A binder at this site on the UPF0225 protein THMIRHAS_13470, from Piscirickettsiaceae, faces a mixed chemical problem. Aromatic and aliphatic side chains from helices and strands lie among acidic residues and a loop with exposed backbone, so a nanobody has to cover greasy surface without stranding polar groups. Every structure and every effect on binding described here comes from computation, not experiment.

Target sequence: MNEINLCPCNSGKLYVDCCQPLHLNAQNALTAEQLMRSRYCAFVLHDADYLLRTWHPRTRPQTIEFEKNIVWTGLNINGRKQGRKKDQQGWVTFVAHYRVVDLEEPPQTGHLHETSFFSRDSAGHWYYEDGQIK

Starting nanobody: QVQLQESGGGLVQPGGSLRLSCAASGSDISYYNVGWYRQAPGKQREQVATIYHNGLLDYADSVKGRFTISRDNAKNTVYLQMNSLKPEDTAVYYCNAKELTDGNTRKESWGQGTQVTVSS

A model of the two together, with the target as the first chain:
Amino acid sequence: MNEINLCPCNSGKLYVDCCQPLHLNAQNALTAEQLMRSRYCAFVLHDADYLLRTWHPRTRPQTIEFEKNIVWTGLNINGRKQGRKKDQQGWVTFVAHYRVVDLEEPPQTGHLHETSFFSRDSAGHWYYEDGQIK
Amino acid sequence: QVQLQESGGGLVQPGGSLRLSCAASGSDISYYNVGWYRQAPGKQREQVATIYHNGLLDYADSVKGRFTISRDNAKNTVYLQMNSLKPEDTAVYYCNAKELTDGNTRKESWGQGTQVTVSS
């Protein structure tokens, strides 16, 4: 398997077989975890449009810019509560790893440990609403 | 509960620059979505810029390219760098910190505000 083409979400699948169909709007996320993984990949790829259209209108920002010098380097899913195909809401707990690259200093590493909350609209589409830092 | 203290406001000529600071105490600022809002006399308070807990940034159209929001976790402080200031930027600027949990509960803190006046 060509590692360059692996999905950044660390599912073990190729991007074309994992998150790309969601990014191309060829499929909708079936579970909260699937949406969460696809949104993580959108952070990696700087896909602001995908992040906005999968963000619940109640909490959605008007625009998105990405913080400079942040490079996302890995994702681990640590837990789930609900968020299955028949559920109307779900929580996904994860750790996302990053590196801060500064021209004047050595790269620093960090992580985001979060439980993200997701909900479904009446048409069955999953949305991200907010996240609680752990 | 986080407490917020703004500073850095003042009088400046059009085209000038100011840097506002929002110093947090009582909690770690990185746990919050932190925003700058402004209110001019006779107008509603409006969002200027937000830095989300996940590092995403959101700017009002009227300030894009001129204002930059940033965070220094070591100093527990969020900044608003304001360049190319215009008279219409005159307002009281407020810092706001929001913690969103489970979609149903919002905890929100506001600072006291700092005056920015842009005039010749």

Numbering runs sequentially along each chain, without an antibody scheme. At the start, the binder's CDR2 supplies most of the interface, lying along the target loop from P61 to E67 and reaching target F43, L51 and W55. CDR1 touches target I133, and CDR3 hydrogen-bonds to target W91.

The first design mutates G to F at position 55 of the binder, in CDR2, where the glycine forms a backbone hydrogen bond with target E67. This is expected to help greatly. That bond drops out, but the new ring packs on target I70, W72 and Y98, and binder H53 gains contact with target L112. The ring probably covers a hydrophobic patch that glycine leaves bare. F55 enters the working design.

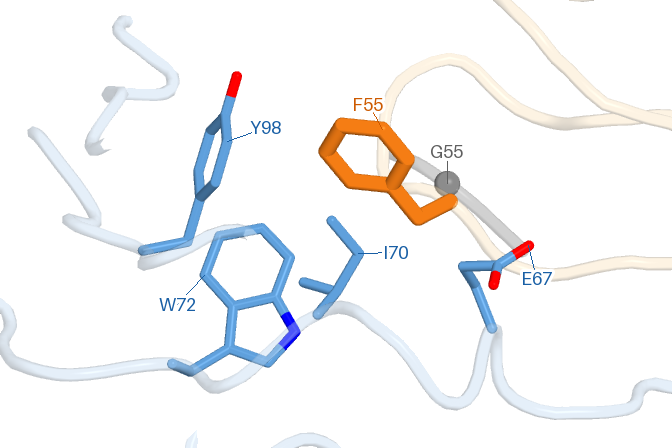
G to F at position 55 near target E67, I70, W72 and Y98, with the old side chain gray, the new one orange and target residues blue. The close-ups each come from a single predicted structure, whose polar contacts are dashed; the description keeps to bonds found in a majority of the models.

In CDR1, Y to W at position 32 replaces a tyrosine with no steady target contact. The mutation is expected to hurt and is dropped. Tryptophan also finds no partner, while binder Y31 gains contacts with target Y98, H111 and L112, so the contacts do not explain the loss.

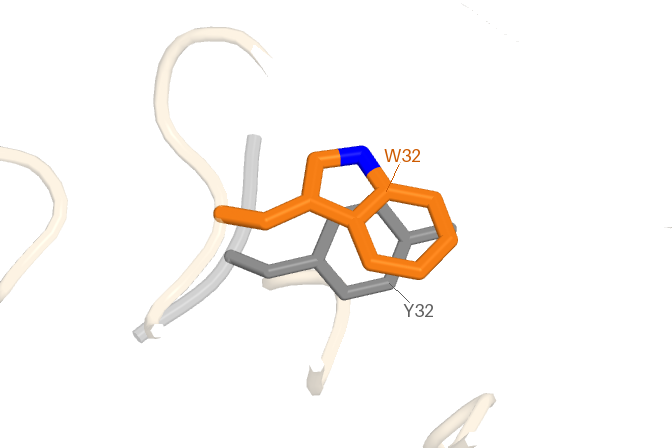
Y to W at position 32, with no target residue near enough to draw.

L to V at position 100 shortens a CDR3 side chain that rests on target I133. No appreciable change is expected, and leucine stays. Valine keeps that packing and adds a backbone hydrogen bond to I133, but binder Y52 and H53 lose packing on target W55 and E114, respectively, perhaps cancelling the gain.

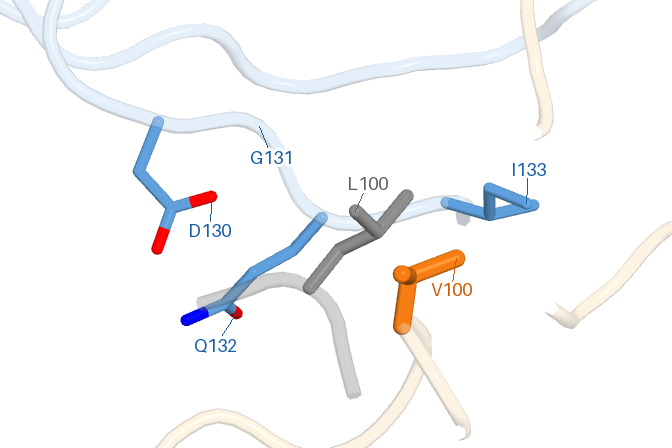
L to V at position 100, with target D130, G131, Q132 and I133.

The next design has G to E at position 103, a CDR3 glycine that only grazes target F117. The expected effect is neutral, so it is set aside. Glutamate makes no lasting contact, and backbone bonds gained elsewhere come with lost packing on target W55 and P61.

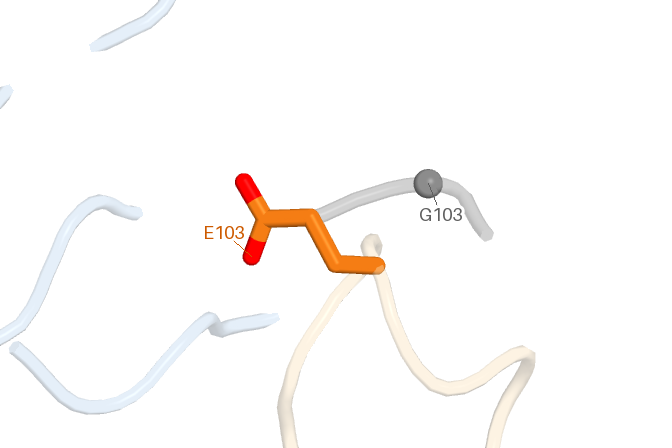
G to E at position 103, with the old binder overlaid on the new pose and no target residue within drawing range.

K to Y at position 98 of the binder changes a CDR3 lysine that has no regular partner on the target. It is expected to help, and joins F55 in the working design. The tyrosine has no partner either, but other contacts shift. Binder H53 reaches target G131, binder E99 hydrogen-bonds to target Q132, and binder L100 moves from target I133 to T59. Binder H53 also leaves target L112, and binder R106 loses a salt bridge with target D130. The benefit may be indirect, through the way CDR3 sits.

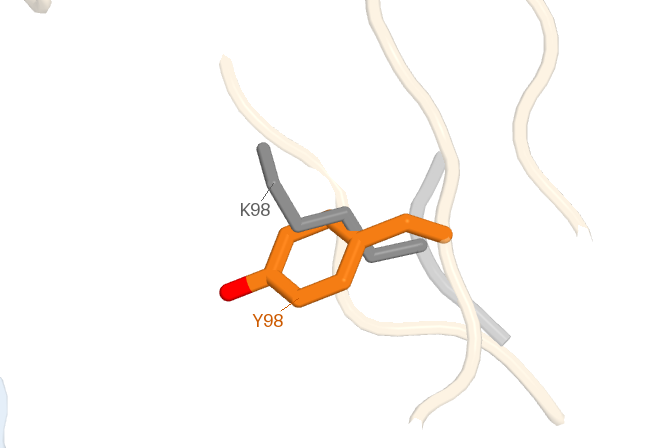
K to Y at binder position 98, with no target residue close by.

Y to F at position 52 removes the hydroxyl from a CDR2 ring lying against target P61. Binding is expected to stay level, and tyrosine remains. Phenylalanine touches target P61 and W55, while the bond from binder E99 to target Q132 disappears. The hydroxyl seems dispensable.

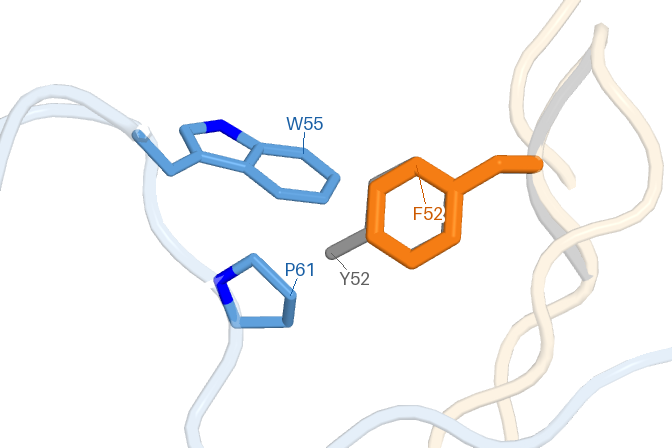
Y to F at position 52, with target W55 and P61.

D to Q at position 102 alters a CDR3 aspartate that hydrogen-bonds to target W91, packs on W91 and F117, and bonds through its backbone to target D130, whose like charge is nearby. The mutation is expected to hurt badly and is discarded. Glutamine holds none of these contacts. Any relief of repulsion is apparently outweighed, perhaps because the longer, neutral side chain cannot seat the loop as aspartate does.

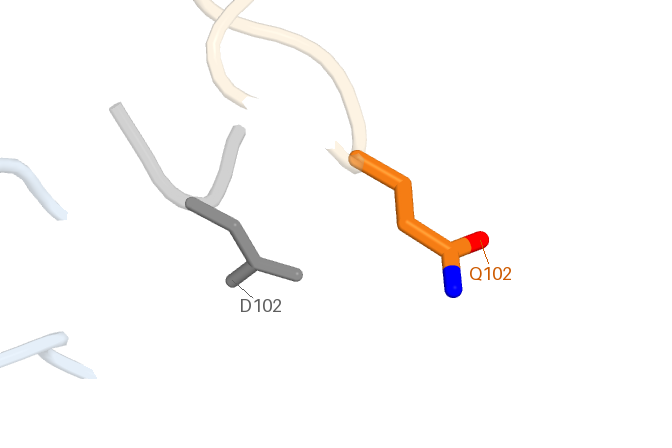
D to Q at position 102, with the old binder overlaid on the new pose and no target residue near enough to show.

In CDR2, H to L at position 53 replaces a histidine that hydrogen-bonds to target E114 and packs on E114, G131 and I133. This is expected to hurt severely, so histidine stays. Leucine keeps only I133, and contacts from binder L57, E99 and D102 are also lost. A hydrocarbon side chain cannot donate a hydrogen bond to the carboxylate, which is the likely cost.

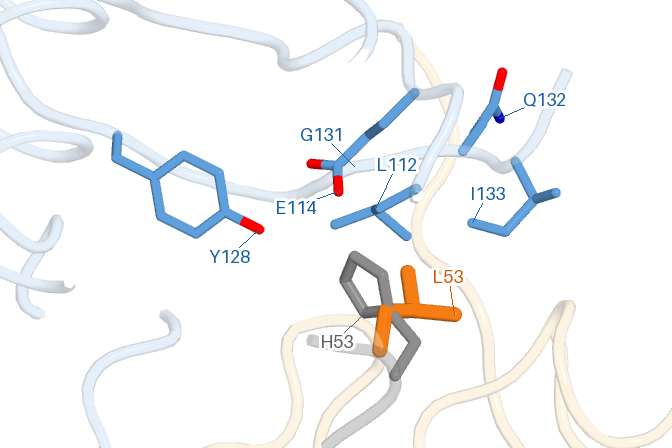
H to L at position 53, with target L112, E114, Y128, G131, Q132 and I133.

L to V at position 57 concerns a CDR2 leucine that packs on target E65 and pairs with it backbone to backbone. The design is expected to hurt binding sharply and is not kept. Valine preserves both interactions, so the contacts offer no explanation. Branching next to the backbone may fit poorly here.

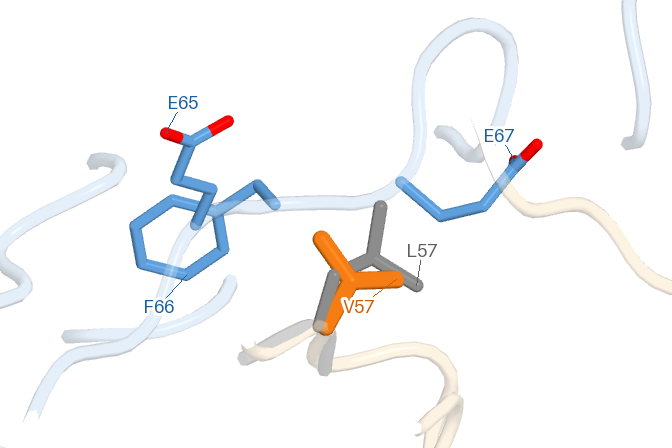
L to V at position 57, with target E65, F66 and E67.

Next door, L to V at position 56 trims a side chain nestled among target F43, L51, W55, I64 and F66. Little difference is expected, and leucine is retained. Valine no longer reaches L51 or F66, but binder F55 regains the backbone bond to target E67, which may compensate.

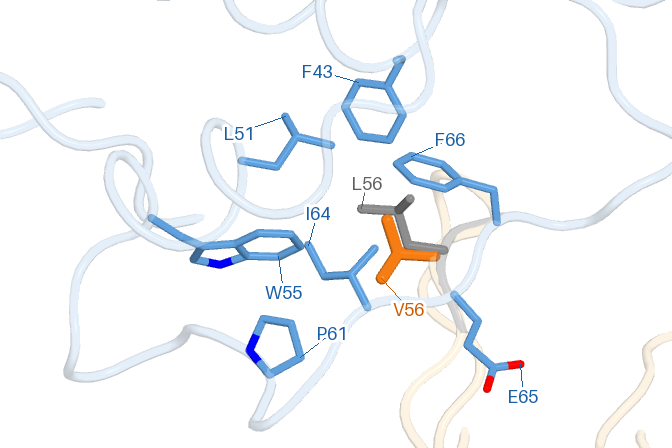
L to V at position 56, with target F43, L51, W55, P61, I64, E65 and F66.

Another design tries L to H at position 57, again replacing the leucine that lies on target E65 and pairs with its backbone. It is expected neither to help nor to hurt, and is not adopted. Histidine keeps the backbone bond and trades the packing for a hydrogen bond to target E67, apparently an even exchange.

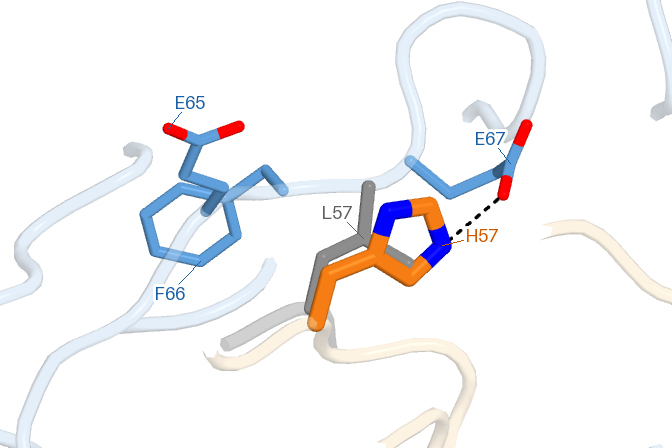
L to H at position 57, with target E65, F66 and E67.

T to N at position 101 swaps a CDR3 residue that just brushes target D130 and Q132. With no real change expected, threonine stays. Asparagine is equally peripheral, which probably explains the indifference.

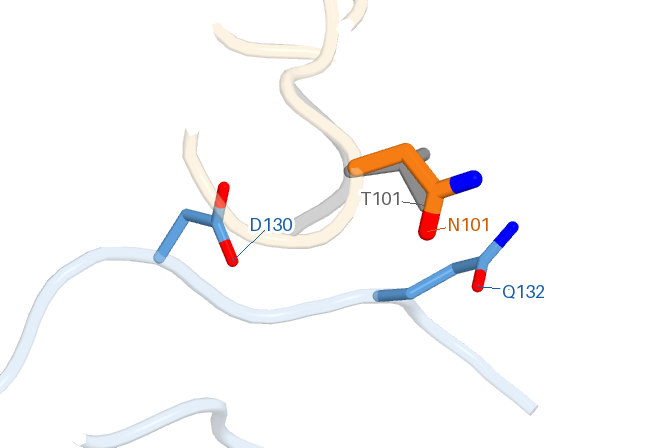
T to N at position 101, with target D130 and Q132.

F to Y at position 55 adds a hydroxyl to the ring resting on target I70, W72 and Y98. The expected result is a tie, and phenylalanine remains. Tyrosine keeps that packing, touches target E67 and hydrogen-bonds to target Y98. The ring seems to supply the benefit, with the new bond perhaps only repaying the cost of taking a hydroxyl out of water.

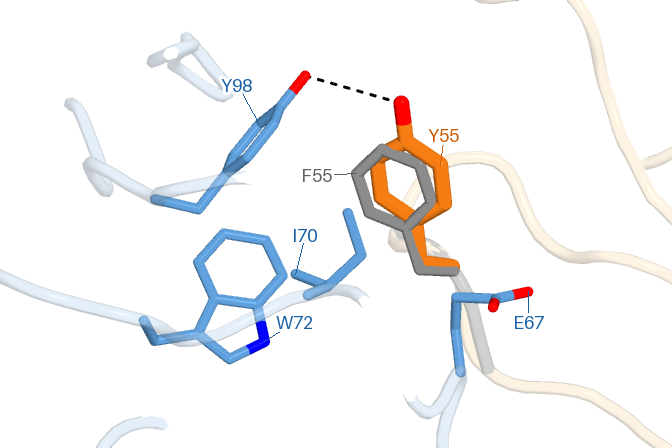
F to Y at position 55, with target E67, I70, W72 and Y98.

L to A at position 57 cuts back the side chain covering target E65, beside the backbone pairing. The mutation is expected to hurt and is left out. The backbone bond survives, but the packing goes, despite a new salt bridge from binder framework K64 to target E65. With the valine and histidine results, this suggests a preference for a longer side chain that does not branch at its first carbon.

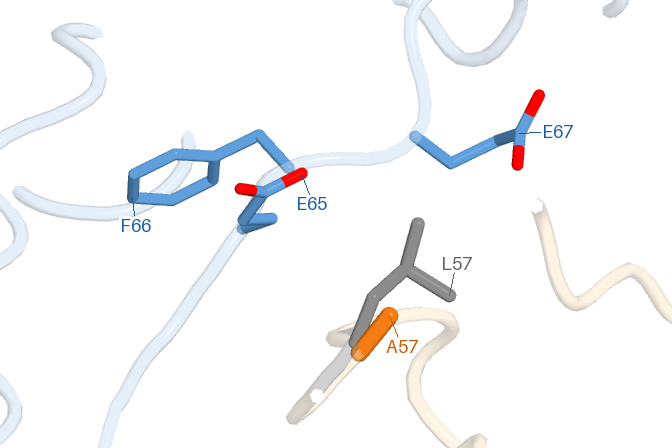
L to A at position 57, with target E65, F66 and E67.

L to V at position 100 returns, now with Y98 in the binder and the leucine touching target T59 and D130. This time it is expected to help, and V100 enters the working design. Valine packs along target D130, G131 and Q132. Binder D102 switches its hydrogen bond from target W91 to Q132, which binder E99 releases, while binder N104 meets target F117 and binder H53 recovers target L112. The smaller side chain may let CDR3 settle closer, though apparently to advantage only after the mutation at position 98.

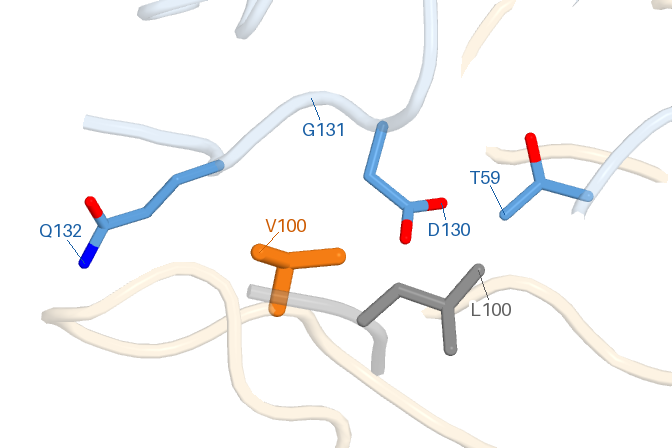
L to V at position 100, with target T59, D130, G131 and Q132.

R to Y at position 106 replaces a CDR3 arginine that again forms a salt bridge with target D130. It is expected to hurt, so arginine is kept. Tyrosine makes no steady contact, and binder H53 slips off target L112. Losing the complementary charge is the probable cause.

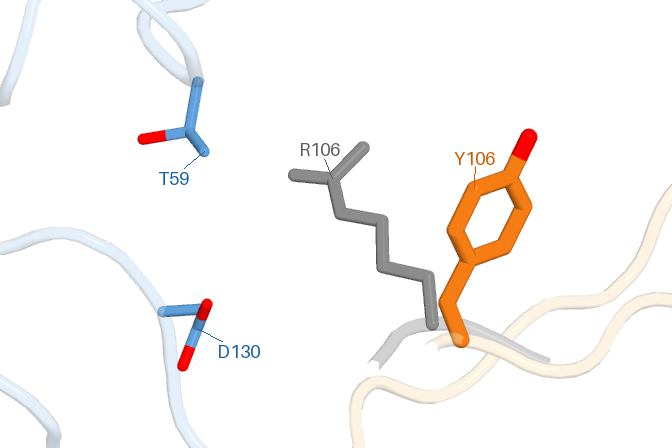
R to Y at position 106, with target T59 and D130.

Y to W at position 32 is tried on the current working design, where the tyrosine still lacks a target partner. Here it is expected to leave binding about unchanged, and is not carried forward. Tryptophan again makes no stable contact, so the extra aromatic surface seems to go unused.

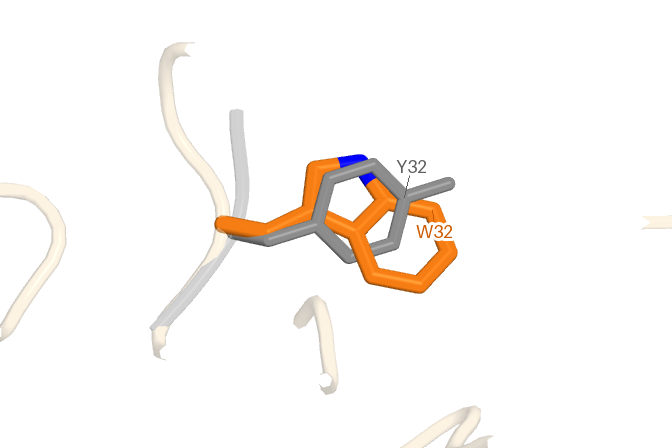
Y to W at position 32, with no target residue in drawing range.

D to N at position 58 neutralizes a CDR2 aspartate that packs on target P61 and T63 and hydrogen-bonds to T63 and to the backbone of Q62 and T63. The expected outcome is much the same, and aspartate stays. Asparagine loses the Q62 bond and T63 packing but keeps the T63 bonds and P61 contact, suggesting that hydrogen bonding matters more than charge.

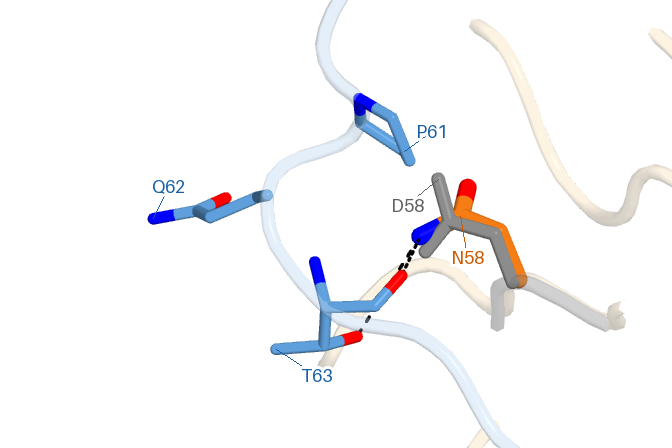
D to N at position 58, with target P61, Q62 and T63.

The best design overall carries G to F at position 55, K to Y at position 98 and L to V at position 100. It is predicted to bind far better than the start, with a confidently modelled interface.

Final nanobody: QVQLQESGGGLVQPGGSLRLSCAASGSDISYYNVGWYRQAPGKQREQVATIYHNFLLDYADSVKGRFTISRDNAKNTVYLQMNSLKPEDTAVYYCNAYEVTDGNTRKESWGQGTQVTVSS

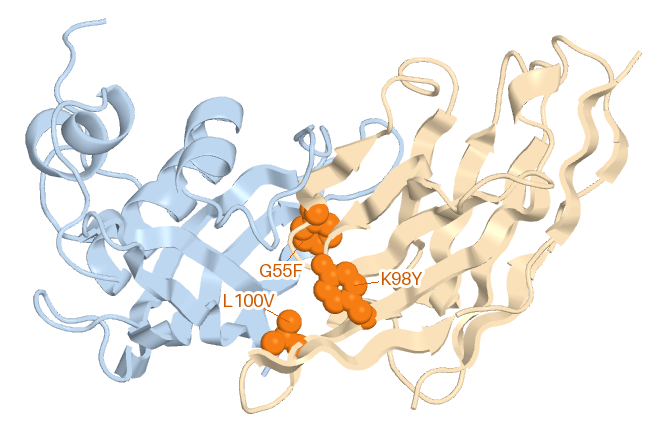
The final complex, with the target pale blue, the binder pale orange and the side chains that differ from the start as orange spheres.

The predictions favor an interface built on CDR2. They call for an aromatic ring at binder position 55 against target I70, W72 and Y98, histidine at 53 for target E114, and leucine or valine at 56 against target F43, W55 and I64. Leucine or histidine suits 57, beside the backbone pairing with target E65, and aspartate or asparagine at 58 bonds to target T63. In CDR3, they favor tyrosine at 98 together with valine at 100, aspartate at 102, and arginine at 106 opposite target D130. They argue against leucine at 53, valine or alanine at 57, glutamine at 102 and tyrosine at 106, and show no reward for the changes tried at the peripheral positions 32, 101 and 103.